Variants of an antibody Fv against an HTH gntR-type domain-containing protein

The starting design is an antibody Fv that sits across helices, strands and adjoining loops of an HTH gntR-type domain-containing protein from Actinomycetes. All structures, and all gains, losses and neutral effects, are computational estimates rather than measurements.

Target sequence: MGRMRAVYVGHVSDTEEPEKPLDPMSARPLYVQLADIVERKIASGELAPDRPIPSENHLADEYGVARLTARRATQELRERGLVVTVRGKGSFVVERPPVQAATEGDEPTEE

Starting design: VH: EVQLVESGGGLVQPGRSLRLSCTASGFDLRDYWMDWVRQAPGKGLEWVAEIEFNAGKLHTEYAESVKGRFTISRDDSKSIVYLQMNSLRTEDTALYYCTRDDMNYEDGSIVHYMDVWGKGTTVTVSS VL: DIQMTQSPSSVSASVGDRVTITCRASQSIDTYLNWYQQKPGKAPKLLIYKASTLQSGVPSRFSGSGSGTDFTLTISSLQPEDFASYFCQQASTNPITFGGGTKVEME

This is the structural model for those sequences.
């Protein structure tokens, strides 16, 4: 049981789920897995709207993948509509990311 | 081997249309921004158009001198970038290069640079 | 639009000379400037990106410096294969713009 949580709401093994390692043996491509990791950080707010994401080189170094894998993951995030790349500035979480919980309240982008 | 090969240039009269193709090999078009750059005989380089997939959609941009007349597009499954050139003028006469934009991405800062160029295809617009 | 003013338009030089080419932007582009080499009848080739970073395979006799509006490309000891035209390019914002070029030719 555990505890008290000054800043926690957890219990004995109520740990934050550790960042999933990439699995080269999975049927899912590494770039998809890496994009999913970054997407989860966007959804949790760790990577906030209108703030930069890690560079391709940083992602490659951190996750032990080829630069082209990190590039493909970043492109996957652009294809998902989660990331915008701005010349002369960088790659950023879009200002209106999808709702973190894919609920009924997630509205179309028809404004 | 990374390679860009342009084709479709030729001699055309003013007011006519021409479509350039750029066949890419050795890389995936989806991972890069792609541009057209032209060079008039004996002159410098002029950026023409750019295409990239960004923020969930396909973006295109054009130099003011060609806006409304030229259309850049791509077919990712065939690995081809196109430049449709309508209402051609004599000042469009140039060698047209297809380019691949790579990027250096550090500390939230990014610069693009054209790291791969094709050999170009010549467009001559003359009466 | 950001105008790129490149000078000189040409320079006559001999093998072994130090050659300096300048590029001025009409407004600050931080370090978002690239340099290209173009030999006659050939496509441009990237030499330097982000003002001072050499592209892989480029000889160390090439160097770039500057930030803001004023940039230089230096060839410390000109070699026979360096007779070519050189172009700067700002990469800060669209439209992408190039300098007018500098032709380095044999004296």
């Amino acid at each position: 049981m555990g505890r008290m949580r000054a800043v926690y709401v957890g219990h004995v093994s109520d740990t934050e789920e550790p960042e999933k390692p990439l699995d080269p043996m999975s049927a899912r491509p590494l770039y998809v897995q890496l994009a999913d990791i970054v997407e989860r950080k966007i959804a949790s707010g760790e990577l906030a709207p209108d703030r930069p994401i890690p560079s391709e080189n940083h992602l490659a170094d951190e996750y032990g993948v080829a630069r082209l894998t990190a590039r493909r993951a970043t492109q996957e995030l652009r294809e998902r509509g989660l990331v915008v790349t701005v010349r002369g500035k960088g790659s950023f979480v879009v200002e209106r990311p999808p709702v973190q919980a894919a609920t009924e309240g997630d509205e179309p982008t028809e404004e | 081997e990374v390679q860009l090969v342009e084709s479709g240039g030729g001699l055309v009269q003013p007011g006519r249309s021409l479509r350039l193709s750029c066949t890419a090999s050795g890389f995936d078009l989806r991972d890069y921004w792609m541009d057209w750059v032209r060079q008039a005989p004996g002159k410098g380089l002029e950026w023409v158009a750019e295409i990239e997939f960004n923020a969930g959609k396909l973006h295109t941009e054009y130099a003011e001198s060609v806006k409304g007349r030229f259309t850049i597009s791509r077919d990712d499954s065939k690995s081809i970038v196109y430049l449709q050139m309508n209402s051609l003028r004599t000042e469009d006469t140039a060698l047209y290069y297809c380019t691949r934009d790579d990027m250096n991405y550090e500390d939230g800062s990014i610069v693009h640079y054209m790291d791969v160029w094709g050999k170009g295809t010549t467009v001559t617009v003359s009466s | 639009d950001i105008q790129m003013t490149q000078s000189p338009s040409s320079v006559s030089a001999s093998v072994g000379d130090r050659v300096t080419i300048t590029c001025r932007a009409s407004q600050s582009i931080d370090t978002y400037l690239n340099w290209y080499q173009q030999k006659p009848g050939k496509a441009p080739k990237l030499l330097i990106y982000k003002a001072s970073t050499l592209q892989s395979g480029v000889p160390s006799r090439f160097s770039g410096s500057g930030s803001g509006t004023d940039f230089t490309l230096t060839i410390s000891s000109l070699q026979p294969e360096d007779f070519a035209s050189y172009f700067c390019q700002q990469a800060s914002t669209n439209p992408i713009t190039f300098g007018g070029g500098t032709k380095v030719e044999m004296e």

Binder residues carry the prefix H: (heavy chain) or L: (light chain), and target residues have none. Numbering is sequential along each chain.

Target R87 forms salt bridges with H:E50 and H:D101, hydrogen-bonds to L:N94, and rests against H:W33, H:H112 and L:I96. CDR-H2 lies along the V83 to T85 strand, H:D31 and H:D102 pair with the helical R72 and R71 respectively, and CDR-H3 extends to S55 and E56. This design is the first lead.

Per the model, H:F53->W probably leaves recognition of the target intact. Either ring at this CDR-H2 position leans on E79, so the larger indole appears to add nothing useful. The current lead is unchanged.

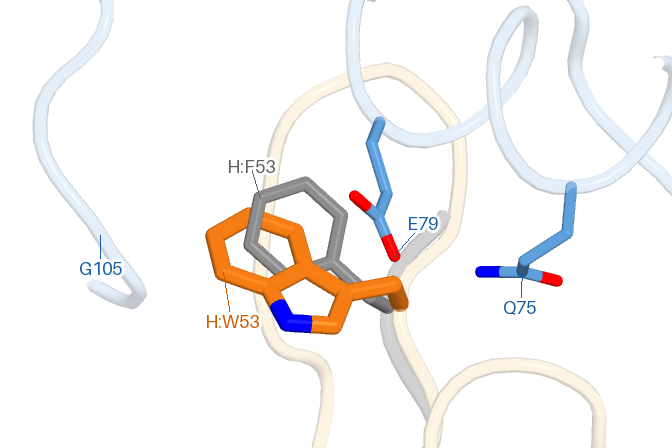
H:F53->W near target Q75 and E79, with the old side chain gray, the new one orange and target residues blue. Here and below, any dashes link polar atoms that lie close in one sampled model; a bond that most other predictions lack is treated as absent in the text.

Taken alone, the L:N94->W variant may well bind less tightly than the current lead in the prediction. The CDR-L3 asparagine hydrogen-bonds to R87, whereas the variant cannot be placed reliably on the target. Tryptophan plausibly removes a polar partner and crowds the arginine, and the replacement is dropped.

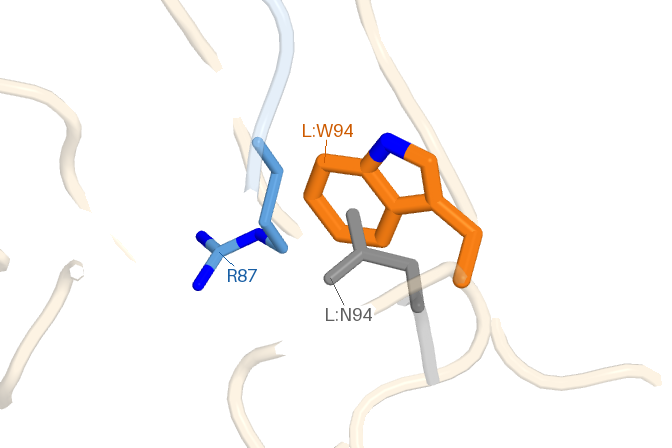
L:N94->W beside target R87.

If the binder undergoes H:D102->E, its complex is expected to form about as readily. Both acids make a salt bridge from CDR-H3 to R71, whose flexible side chain presumably accommodates the extra methylene. H:D102 stays.

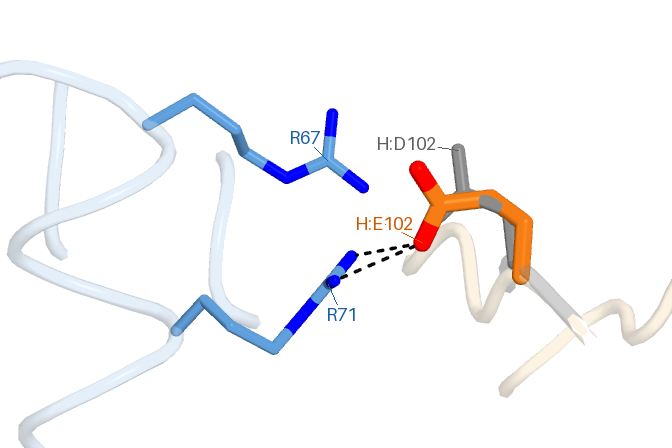
H:D102->E with target R67 and R71.

The L:S92->Q variant, modelled in complex with the target, is seemingly no different as a binder. Serine and glutamine alike only graze R87 and G88, suggesting that this CDR-L3 position is peripheral. Serine is retained.

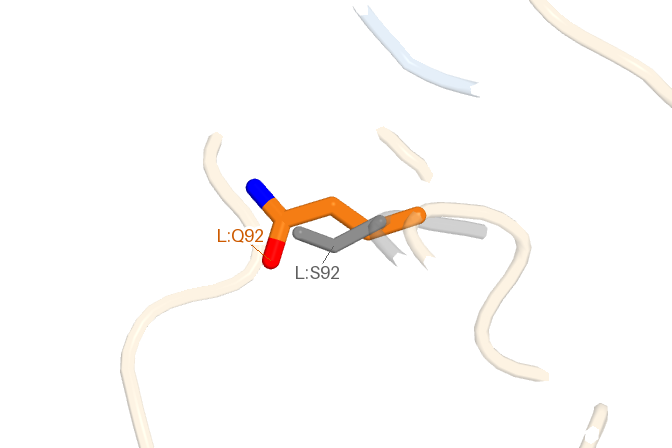
L:S92->Q, with no target residue near enough to be drawn.

The replacement H:Y105->D pushes predicted binding upward. Aspartate keeps the tyrosine's contacts from CDR-H3 to S55 and E56 and adds a hydrogen bond to the E56 backbone. That bond may outweigh the repulsion from the nearby negative charge of E56. This design becomes the current lead.

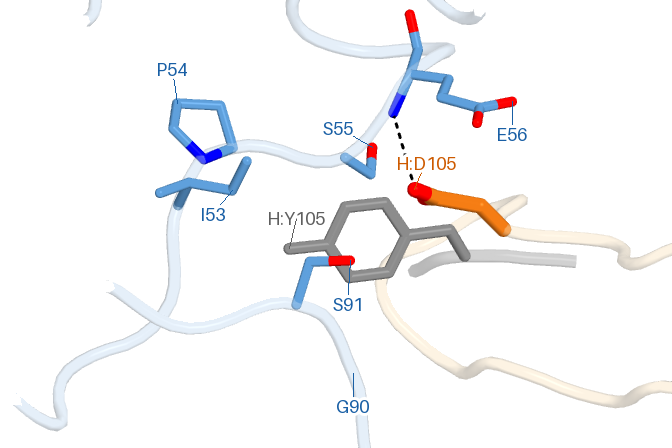
H:Y105->D among target P54, S55, E56, G90 and S91.

For computed binding, H:E106->D is of little consequence. In CDR-H3, glutamate rests against N57 and the shorter aspartate hydrogen-bonds to it, while H:I110 loses contact with K89. The two effects may offset each other, and the current lead stands.

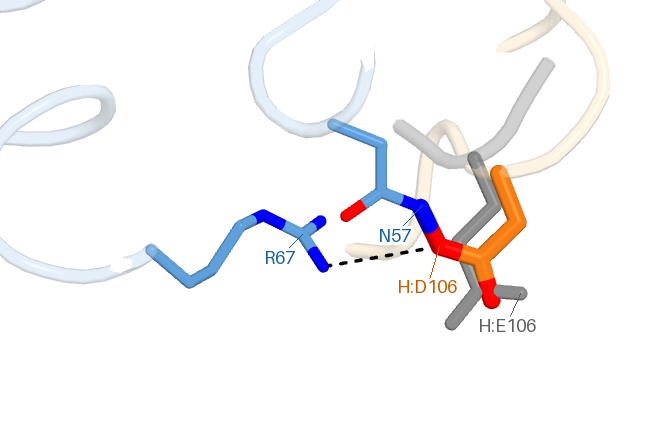
H:E106->D with target N57 and R67.

Per the model, H:F53->N/H:A55->L probably impairs recognition severely. In the current lead, H:F53 lies against E79, while H:A55 touches V84 and shares a backbone hydrogen bond with V83. The variant has no dependable pose. Losing the ring or crowding the strand could be responsible, but the two cannot be separated, and neither replacement is kept.

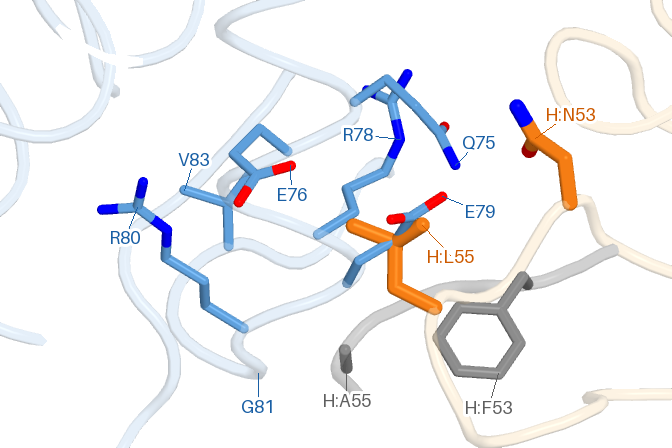
H:F53->N/H:A55->L near target Q75, R78, E79 and V83.

On its own, the L:Y32->L variant may well bind more tightly than the current lead, as modelled. The CDR-L1 tyrosine touches G88 and hydrogen-bonds to its backbone, whereas leucine keeps only the packing. A compact nonpolar group may suit this glycine-containing loop, but the contacts do not explain the gain. The replacement joins H:Y105->D in the current lead.

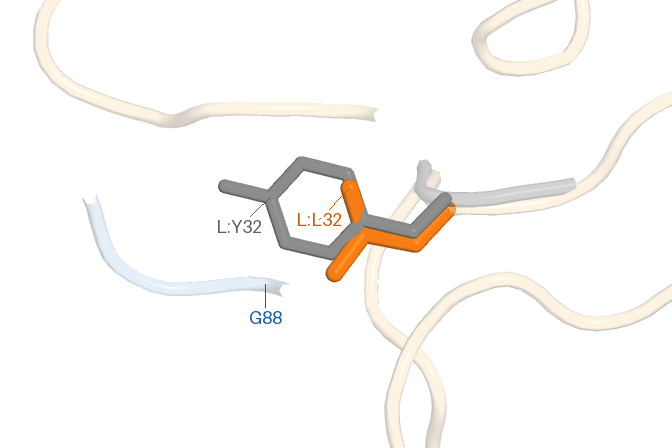
L:Y32->L beside target G88.

If the binder undergoes H:M103->P, the complex is predicted to form less readily. The methionine backbone in CDR-H3 hydrogen-bonds to R67 and R71, while proline merely brushes E56 and R71. Its ring probably restricts the backbone geometry those bonds need. New contacts from H:E106 to N57 and R67 apparently do not compensate, and methionine stays.

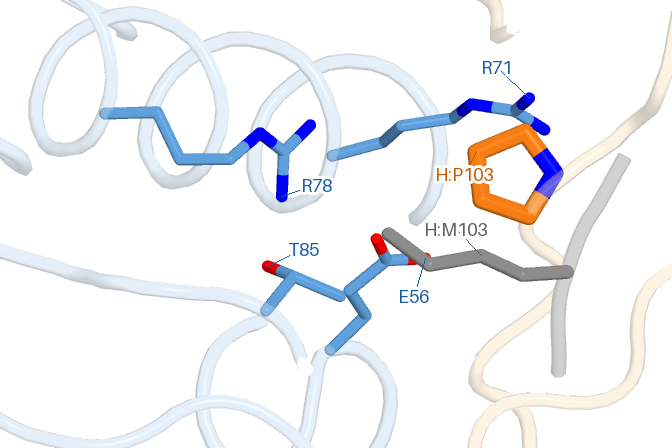
H:M103->P with target E56, R71, R78 and T85.

Modelled with the target, the H:N54->P variant is seemingly a much weaker binder. The CDR-H2 asparagine nestles against R78, V84 and T85 and hydrogen-bonds to the T85 backbone. With proline, no trustworthy arrangement emerges. Proline lacks the side-chain amide and constrains the loop, either of which could undo the fit along the strand. It is not carried forward.

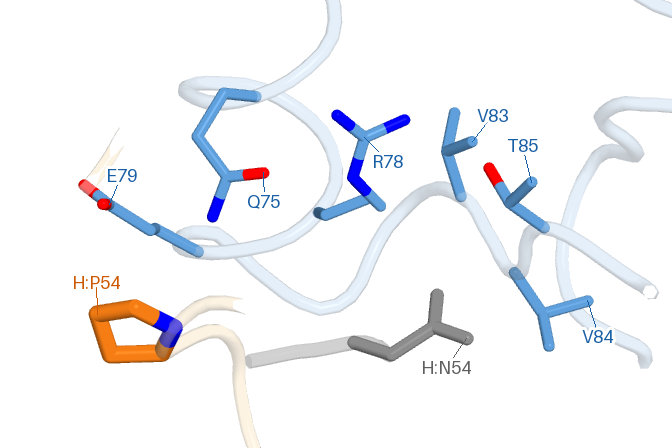
H:N54->P near target R78, V83, V84 and T85.

Together, H:N54->V/H:A55->D push predicted binding sharply downward. The original pair holds the strand through hydrogen bonds to the T85 and V83 backbones, and the variant's placement is too uncertain to assign contacts. Valine cannot reproduce the amide's bond, and aspartate may be costly to bury against V84, though neither is tested alone. The current lead is unchanged.

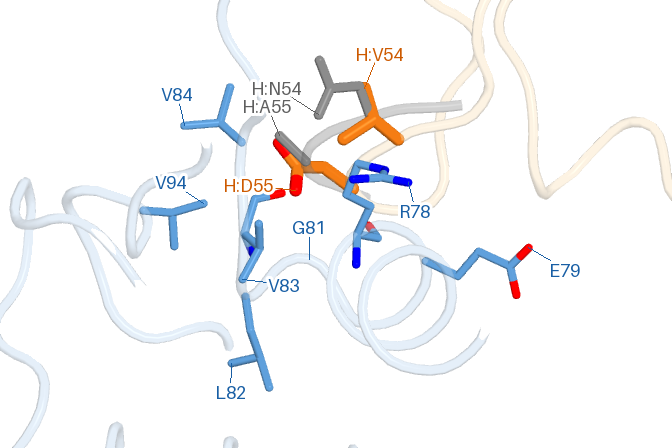
H:N54->V/H:A55->D near target R78, E79, V83 and V84.

For modelled binding, H:N54->D/H:I110->F is very harmful. Aspartate keeps none of the asparagine's contacts steadily, H:F53 leaves E79, and H:A55 releases V83 and V84. In CDR-H3, phenylalanine retains the isoleucine's packing on G88 to G90, reaches T85 and makes a backbone hydrogen bond with G88. Salt bridges appear from H:D28 to R72 and from H:D102 to R67, as does a backbone hydrogen bond from H:D31 to R71. The loosening of CDR-H2 seems to outweigh these gains, although neither replacement is isolated. Both are dropped.

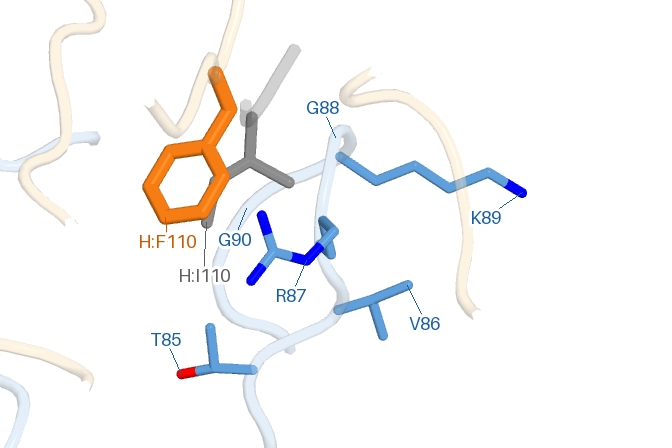
H:I110->F alongside target T85 through G90.

Per the model, H:F53->Y probably leaves recognition much as it is. The ring still lies on E79, and a hydrogen bond to Q75 appears through the binder's backbone. As with tryptophan, one aromatic side chain seems to serve as well as another. H:F53 stays.

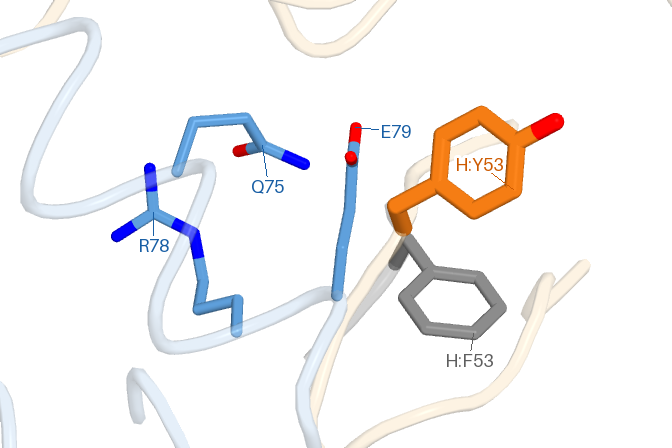
H:F53->Y with target Q75, R78 and E79.

The H:D31->L/H:E106->D variant is predicted to bind far more tightly than the current lead. In CDR-H1, a salt bridge to R72 gives way to leucine packing against R71, R72 and Q75, plausibly on the aliphatic parts of their side chains. H:D106 packs against and hydrogen-bonds to N57, which glutamate scarcely reaches in the current lead, while H:H112 loses contact with R87. The earlier neutral result for H:E106->D hints at a role for leucine, but it comes from a different lead, and the two may cooperate. Both are kept.

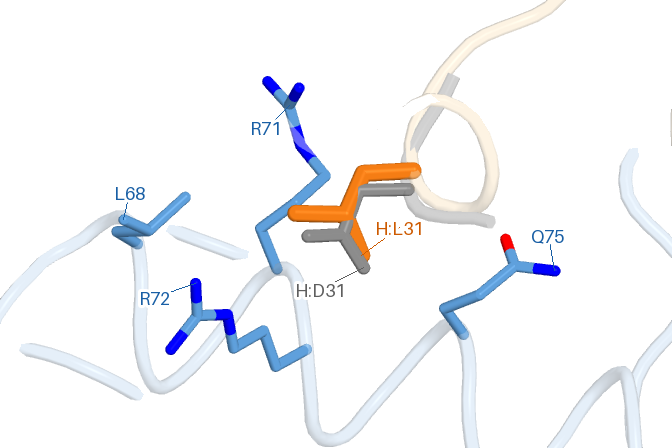
H:D31->L among target L68, R71, R72 and Q75.

The best design overall carries H:D31->L/H:Y105->D/H:E106->D/L:Y32->L. Its predicted binding is far better than that of the start, and its interface is modelled with confidence.

Final design: VH: EVQLVESGGGLVQPGRSLRLSCTASGFDLRLYWMDWVRQAPGKGLEWVAEIEFNAGKLHTEYAESVKGRFTISRDDSKSIVYLQMNSLRTEDTALYYCTRDDMNDDDGSIVHYMDVWGKGTTVTVSS VL: DIQMTQSPSSVSASVGDRVTITCRASQSIDTLLNWYQQKPGKAPKLLIYKASTLQSGVPSRFSGSGSGTDFTLTISSLQPEDFASYFCQQASTNPITFGGGTKVEME

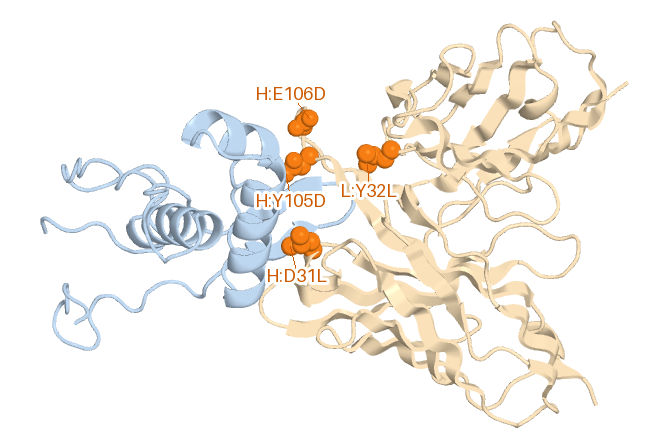
The whole final complex, with the target pale blue, the binder pale orange and side chains that differ from the start as orange spheres.

The predictions favor a binder that surrounds R87 with acids at H:50 and H:101, a small polar amide at L:94, and packing from H:W33 and L:I96. Along the V83 to T85 strand and neighboring E79, they favor asparagine at H:54, flanked by an aromatic ring at H:53 and probably a small residue at H:55. R71 is served by either acid at H:102 and by the backbone of H:103. Leucine is preferred to tyrosine at L:32, aspartate suits H:105, and leucine at H:31 is favored together with aspartate at H:106. The predictions argue against proline at H:54 or H:103, tryptophan at L:94, and combined replacements that disturb H:N54 or H:A55.